Client: The target is a DUF6197 family protein from unclassified Nonomuraea: MTTTLDLAAAPVLLRAANIITQHGHATGDFNPDSGGYDIPGAIAEASGISPDDWDDTAAGRPTLRDYDTAADHETALAEWKAGRRASLAALRTLLSHLDGAARPEDMSRKELIERISLWNDHDDRTPAEVITALRTAAEAVTPWPTKPGP

The starting minibinder is: MSKEEEMQEYPEKRQEFFKEINKLIKEFLEEKKKNDPSSPKTKELSKELDKAWNGFQKYNKKLMKAVEE

Structure prediction before any mutation:
């Protein structure tokens, strides 16, 4: 049975494609001042993570004292954790799609970002290719068994 | 609607969302090539694209909740 984490990867990848569609494609920087996003930057943005904070695994973590009740804090923390996990699932899904020989499940977030950045920054890479790769990876995610049971 | 029925509908519902979003992406990129990126048409397509994505994410969140039950 597919986990809820796998279900969350597709929306992140599709949102990342939409972000690049709307704001432009970039290379060499997650979200440069000149505008646009590279793929890791778009995935961060799609997951509610600032591209500037992408390397900080604790960035944006809800702090208990900032909430009126413990229940509100628990809800915010659960959403933050789900977003962080969904971003990781999106990175793994995309890399698996881009490179069938890769073993994304064995890679840290940093390794995934580095590998995807190399693909993103290739001289021949076009915005259309980037957007298509994200959309296709999102469509290829199969969080369910789509084939009939045996 | 039962959990099992929602899961059976997911492939078709997902395809409907992707079809609409893919169409809007194509229209947005074509409009952007023809005109100023700040044109009213480009801005309108950007809003439609955001709306379509929000619809998909809302549906996907509902499905994830049903799966967890």
């Amino acid at each position: 049975m597919t986990t809820t984490l796998d279900l969350a990867a597709a929306p992140v990848l599709l949102r990342a494609a939409n972000i690049i569609t709307q704001h432009g494609h970039a290379t060499g920087d997650f979200n440069p001042d000149s505008g646009g996003y590279d793929i890791p930057g778009a995935i961060a943005e799609a997951s509610g993570i600032s591209p500037d904070d992408w390397d900080d695994t604790a960035a944006g973590r809800p702090t208990l004292r900032d909430y009126d009740t413990a229940a509100d804090h628990e809800t915010a923390l659960a959403e933050w954790k789900a977003g962080r996990r969904a971003s990781l699932a999106a990175l793994r899904t995309l890399l698996s799609h881009l490179d069938g020989a890769a073993r994304p499940e064995d890679m840290s977030r940093k390794e995934l970002i580095e590998r995807i950045s190399l693909w993103n920054d290739h001289d021949d890479r076009t915005p259309a290719e980037v957007i298509t790769a994200l959309r296709t990876a999102a469509e290829a995610v199969t969080p369910w068994p789509t084939k009939p049971g045996p | 609607m039962s959990k099992e029925e929602e899961m059976q509908e997911y492939p078709e519902k997902r395809q409907e969302f992707f079809k609409e979003i893919n169409k809007l992406i194509k229209e947005f990129l074509e409009e952007k090539k023809k005109n100023d990126p700040s044109s009213p048409k480009t801005k309108e397509l950007s809003k439609e694209l955001d709306k379509a994505w929000n619809g998909f994410q809302k549906y996907n969140k509902k499905l994830m909740k049903a799966v967890e039950e």

Consultant: All the structures and binding changes here are computed predictions, with none observed in an experiment.

Client: Does W53D bring about stronger binding than the starting design?

Consultant: Yes, far stronger binding is predicted. The starting design has no reliable placement on the target, so Trp53 has no contacts to compare. Asp53, in the binder's second helix, lies against target Arg15, forms a salt bridge with it and hydrogen-bonds to target Asn18. Aspartate suits this polar patch, though removing the bulky indole may matter as much. This mutant becomes the incumbent, the design to beat.

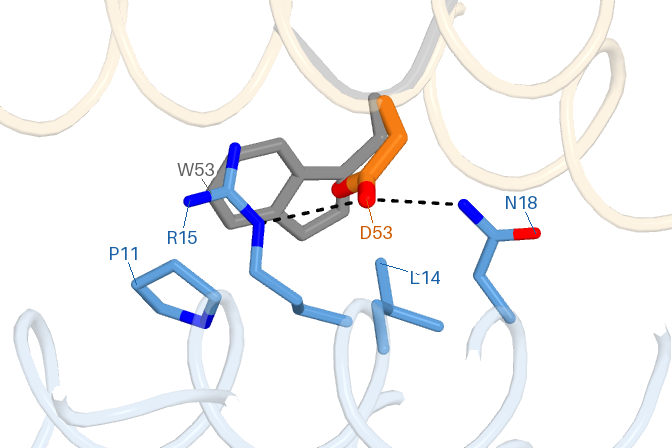
W53D is shown with target Pro11, Leu14, Arg15 and Asn18, with the old side chain gray, the new one orange and target residues blue. These views use one predicted model apiece and draw its polar contacts as dashes; the text follows the consensus of the predictions, so the two can differ.

Client: Does N22D give the target a stronger partner than the incumbent?

Consultant: Yes, a stronger one in the model, and the swap is kept. Asn22, in the binder's first helix, hydrogen-bonds to target Arg135 and Glu139. Aspartate trades those bonds for a salt bridge with Arg135, and this charge pairing probably helps. Elsewhere, binder Phe18 gains contact with Arg135 and binder Ile21 with target Leu14, although some other contacts lapse.

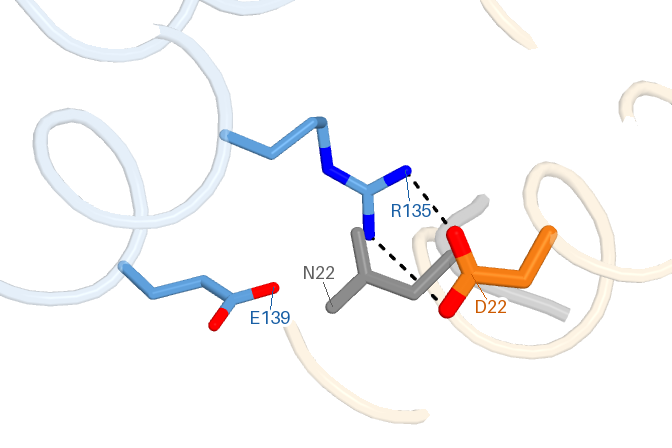
N22D is shown with target Arg135 and Glu139.

Client: Does I21Q weaken or strengthen the binder's grip?

Consultant: It greatly weakens the predicted grip, so Ile21 stays. This first-helix isoleucine rests against target Leu14, whereas glutamine hydrogen-bonds to target Asn18 and Arg135. Polar groups must shed water to pair at an interface, and these bonds apparently fail to repay the lost hydrophobic contact.

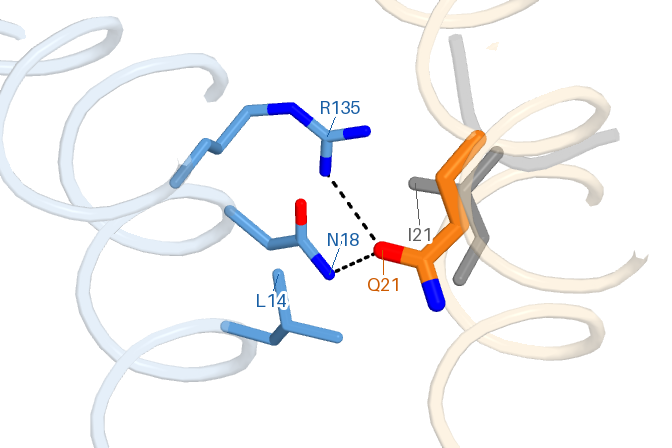
I21Q is shown with target Leu14, Asn18 and Arg135.

Client: Does F18L produce tighter binding than the incumbent's?

Consultant: No, computed binding weakens, and the swap is dropped. From the binder's first helix, Phe18 spans target Leu14, Arg135, Ala138 and Glu139. Leucine reaches only Leu14 and Glu139, and binder Ile21 also loses its hold on Leu14. The broad ring seems to fill this space better.

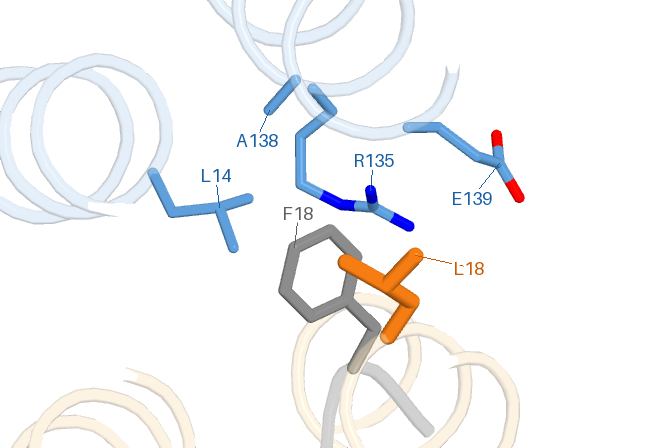
F18L is shown with target Leu14, Arg135, Ala138 and Glu139.

Client: Would Q8Y make a stronger partner for the target?

Consultant: No, a far weaker one is predicted, so the incumbent stands. Gln8, early in the binder's first helix, only grazes target Trp144. Tyrosine reaches Pro145, Lys147 and Pro148 in the target's tail, while binder Phe18 loses contact with target Arg135. These changes do not readily explain so large a drop.

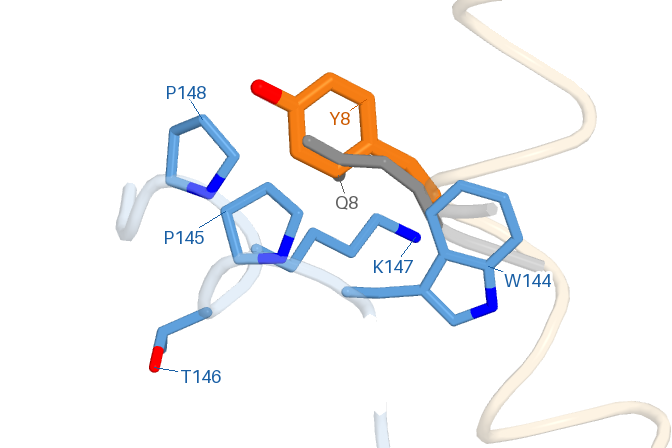
Q8Y is shown with the target stretch from Trp144 to Pro148.

Client: Does M64V loosen or tighten the grip?

Consultant: It loosens the modelled grip, and Met64 stays. Near the end of the binder's second helix, methionine touches target Leu7 and Ala8, while valine keeps only Leu7. Shorter reach is a likely cause, and valine's branching near the backbone also suits helices less well.

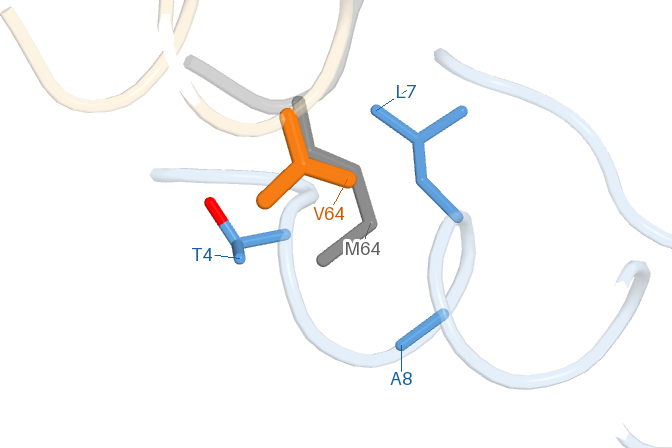
M64V is shown with target Thr4, Leu7 and Ala8.

Client: Does F56A lead to stronger binding than the incumbent's?

Consultant: No, predicted binding falls sharply, so Phe56 remains. Its ring extends from the binder's second helix onto target Ala10, Pro11 and Leu14. Alanine makes no lasting contact, and binder Tyr10, Phe18 and Ile21 lose contacts too. The ring probably both covers this nonpolar patch and supports the first helix's packing.

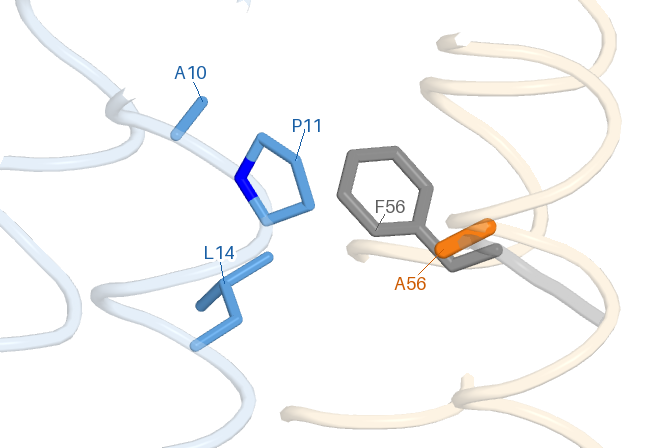
F56A is shown with target Ala10, Pro11 and Leu14.

Client: Does the target get a stronger partner with R14V?

Consultant: No, a much weaker one by prediction, and the mutant is set aside. Arg14, in the binder's first helix, hydrogen-bonds to the backbone of target Ala138, Glu139 and Val141, where a helix gives way to a loop. Valine merely leans on target Thr142. Exposed carbonyls at a helix end welcome a long, positive hydrogen-bond donor, which plausibly explains the loss.

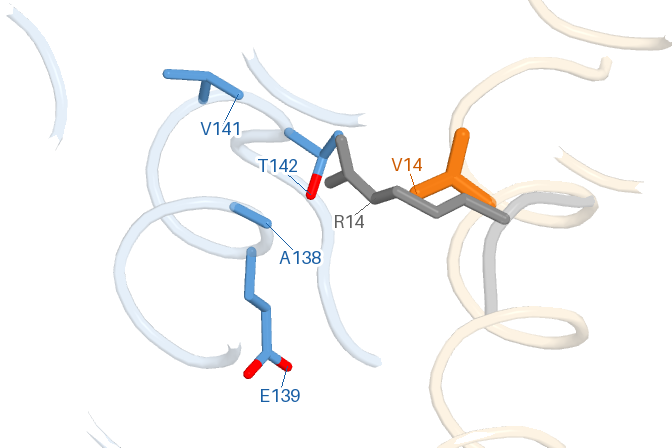
R14V is shown with target Ala138, Glu139, Val141 and Thr142.

Client: Is the grip weaker or stronger with P11Q?

Consultant: Stronger, the model says, and this mutant becomes the incumbent. Pro11, in the binder's first helix, has no persistent target contact. Glutamine settles against target Trp144, as binder Tyr10 and Arg14 now do too, though Tyr10 leaves target Leu7 and Pro143. The gain may come from this packing, from relieving a helix of proline, or both.

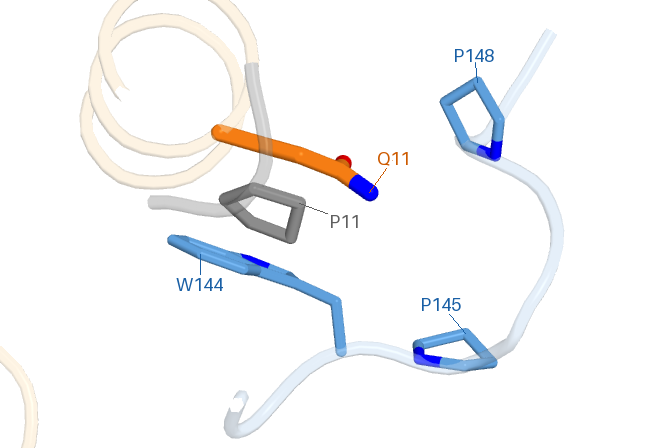
P11Q is shown with target Trp144, Pro145 and Pro148.

Client: Does Q11F improve binding over this incumbent?

Consultant: No, predicted binding roughly matches it, so Gln11 stays. Both side chains lie against target Trp144, and an aromatic ring brings no evident advantage. That fits the idea that contact with Trp144, or the absence of proline, matters more here than polarity.

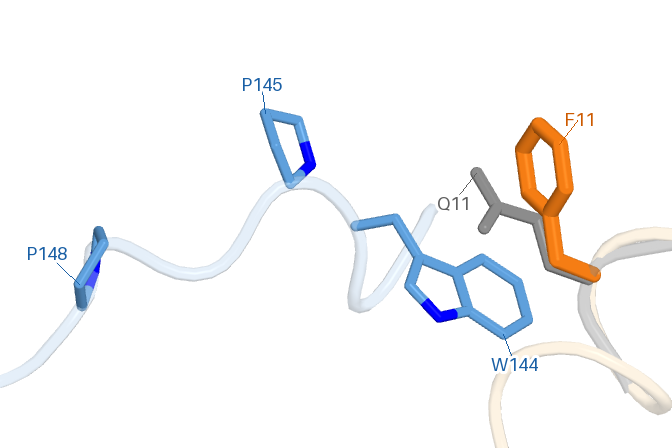
Q11F is shown with target Trp144, Pro145 and Pro148.

Client: Does Q8M offer the target a stronger partner?

Consultant: No, an equivalent one is expected, and the swap is left out. Neither glutamine nor methionine at binder position 8 touches the target consistently. Binder Leu63 gains contact with target Leu7, to no apparent benefit.

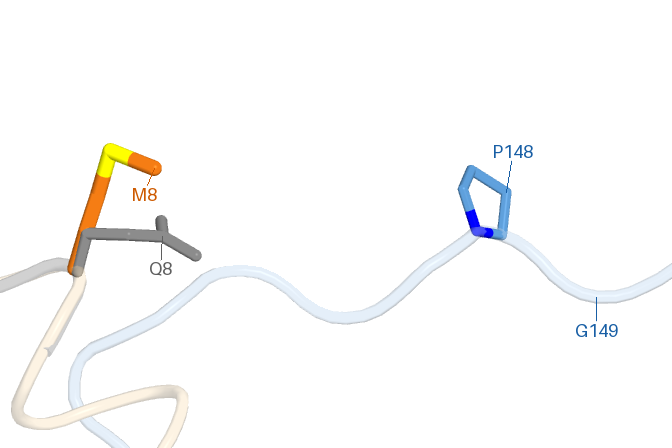
Q8M is shown with target Pro148 and Gly149.

Client: Does Q57L weaken or strengthen the hold on the target?

Consultant: Neither; the computed hold is essentially unchanged, and Gln57 stays. This second-helix glutamine hydrogen-bonds to the backbone of target Pro11 and touches both Pro11 and Arg15. Leucine keeps only the packing against Pro11. Binder Asp53 also exchanges its salt bridge for a hydrogen bond to target Asn18, which may compensate.

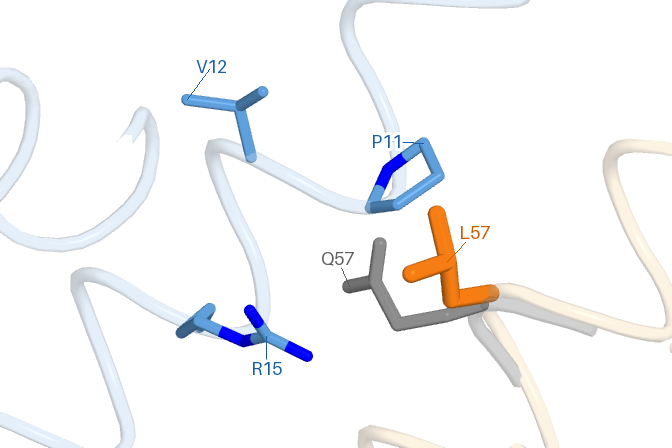
Q57L is shown with target Pro11, Val12 and Arg15.

Client: Does D22E result in stronger binding?

Consultant: No, modelled binding is level with the incumbent's, which keeps Asp22. Glutamate preserves both the packing and the salt bridge with target Arg135. The negative charge seems to count for more than side-chain length.

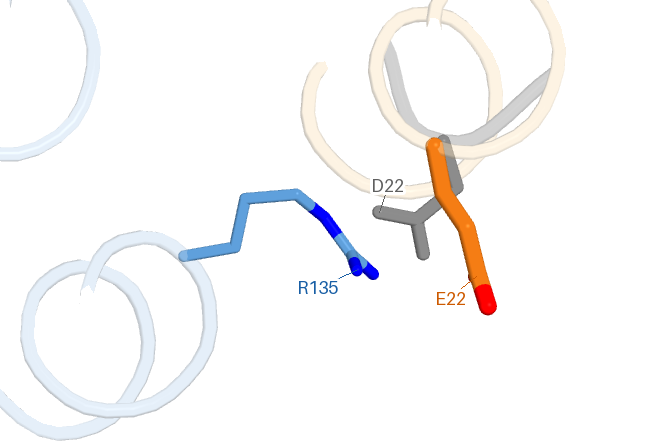
D22E is shown with target Arg135.

Client: Is the D53Y mutant a stronger partner than the incumbent?

Consultant: No, a comparable one is predicted, so Asp53 remains. Tyrosine gives up the salt bridge with target Arg15 and lies against target Leu14 and Asn18. The bridge therefore looks replaceable, and the large gain from W53D may owe much to removing tryptophan.

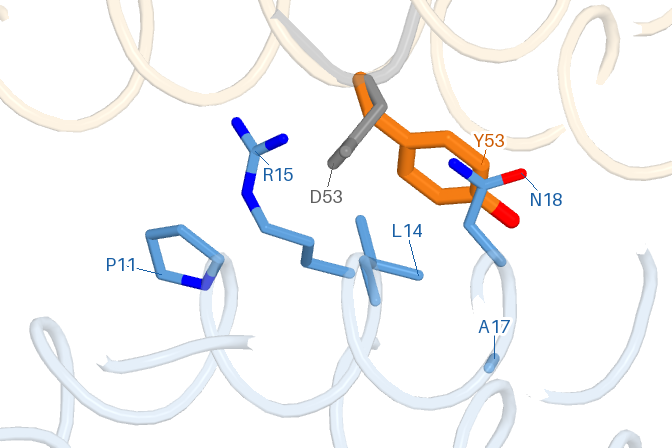
D53Y is shown with target Pro11, Leu14, Arg15, Ala17 and Asn18.

Client: Does L49M slacken or firm up the grip?

Consultant: Neither, in the prediction, and Leu49 stays. This second-helix leucine only skims target Asn18, Thr21 and Gln22, whereas methionine makes fuller contact with Asn18 and Thr21. Losses elsewhere, including the salt bridge from binder Asp53, may offset the added packing.

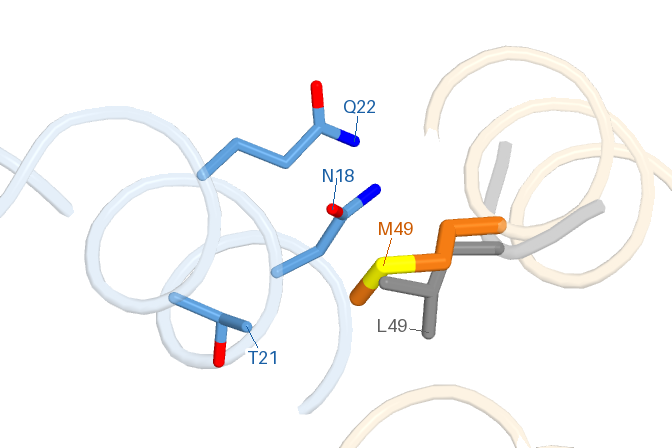
L49M is shown with target Asn18, Thr21 and Gln22.

Client: Does Q57R bring stronger binding than the incumbent's?

Consultant: No, computed binding is about the same, and the swap is not kept. Arginine loses glutamine's contacts with target Pro11 and Arg15 and puts a positive charge near Arg15. That would ordinarily be unfavorable, so the contacts leave this tolerance unexplained.

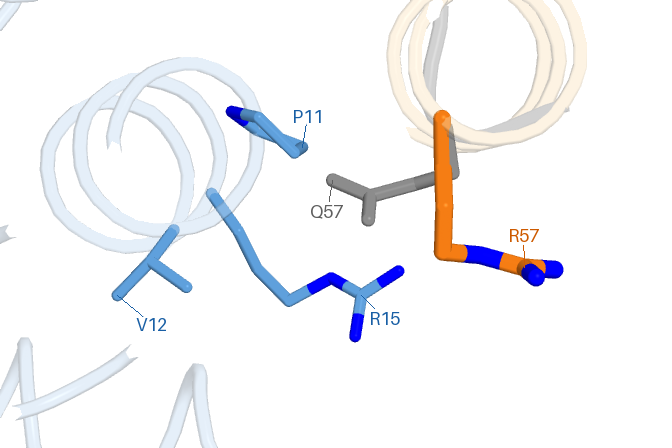
Q57R is shown with target Pro11, Val12 and Arg15.

Client: Would the target find a stronger partner in F28I?

Consultant: No, an equivalent one in the model, so Phe28 remains. From the binder's first helix, the ring touches target Thr21 and Gln22, while isoleucine keeps only Thr21. Binder Lys32 gains a hydrogen bond to the backbone of Thr21 as binder Leu29 loses contact with that residue. These shifts may balance out.

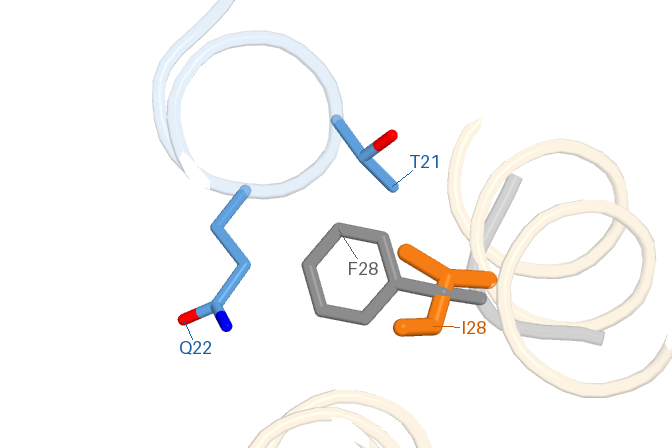
F28I is shown with target Thr21 and Gln22.

Client: Does Q8I weaken or strengthen the grip?

Consultant: Neither; the predicted grip hardly changes, and the incumbent stands. Like glutamine and methionine, isoleucine at binder position 8 finds no stable target contact. Of the replacements here, only tyrosine engages the target's tail, and only tyrosine fares worse.

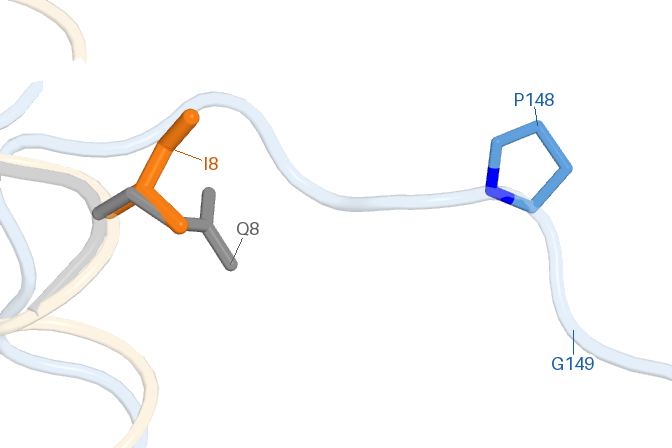
Q8I is shown with target Pro148 and Gly149.

Client: Which design is best overall?

Consultant: The one carrying P11Q/N22D/W53D, which has a confidently modelled interface and is predicted to bind far better than the start: MSKEEEMQEYQEKRQEFFKEIDKLIKEFLEEKKKNDPSSPKTKELSKELDKADNGFQKYNKKLMKAVEE

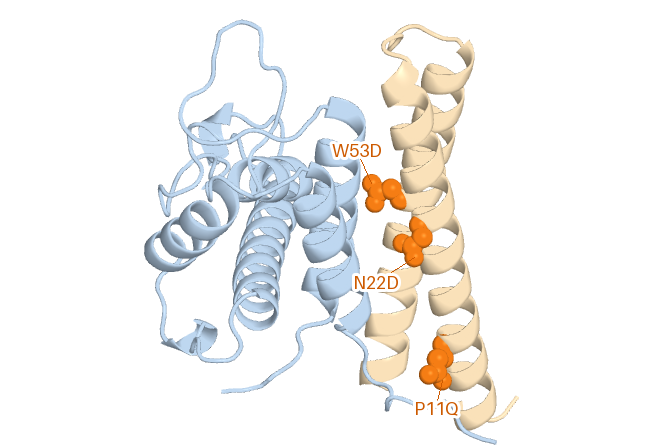
The final complex is shown with the target pale blue, the binder pale orange and the side chains changed by P11Q/N22D/W53D as orange spheres.

Client: What does this target want from a binder?

Consultant: The predictions favor a hydrophobic center around target Leu14, with phenylalanines at binder positions 18 and 56 and a nonpolar side chain such as isoleucine at 21. A long side chain like binder Met64 extends that cover to target Leu7 and Ala8.

Around this center, they favor arginine at binder position 14 for the target backbone at Ala138, Glu139 and Val141, and either acidic residue at 22 for target Arg135. Binder position 11 does well with glutamine or phenylalanine against target Trp144, and position 53 with aspartate by target Arg15 or tyrosine by target Leu14 and Asn18. Binder positions 28, 49 and 57 accept the alternatives tried without gain.

On the binder, the predictions argue against shrinking residues 14, 18, 56 or 64, trading Ile21's packing for glutamine's hydrogen bonds, and placing proline at 11, tryptophan at 53 or tyrosine at 8.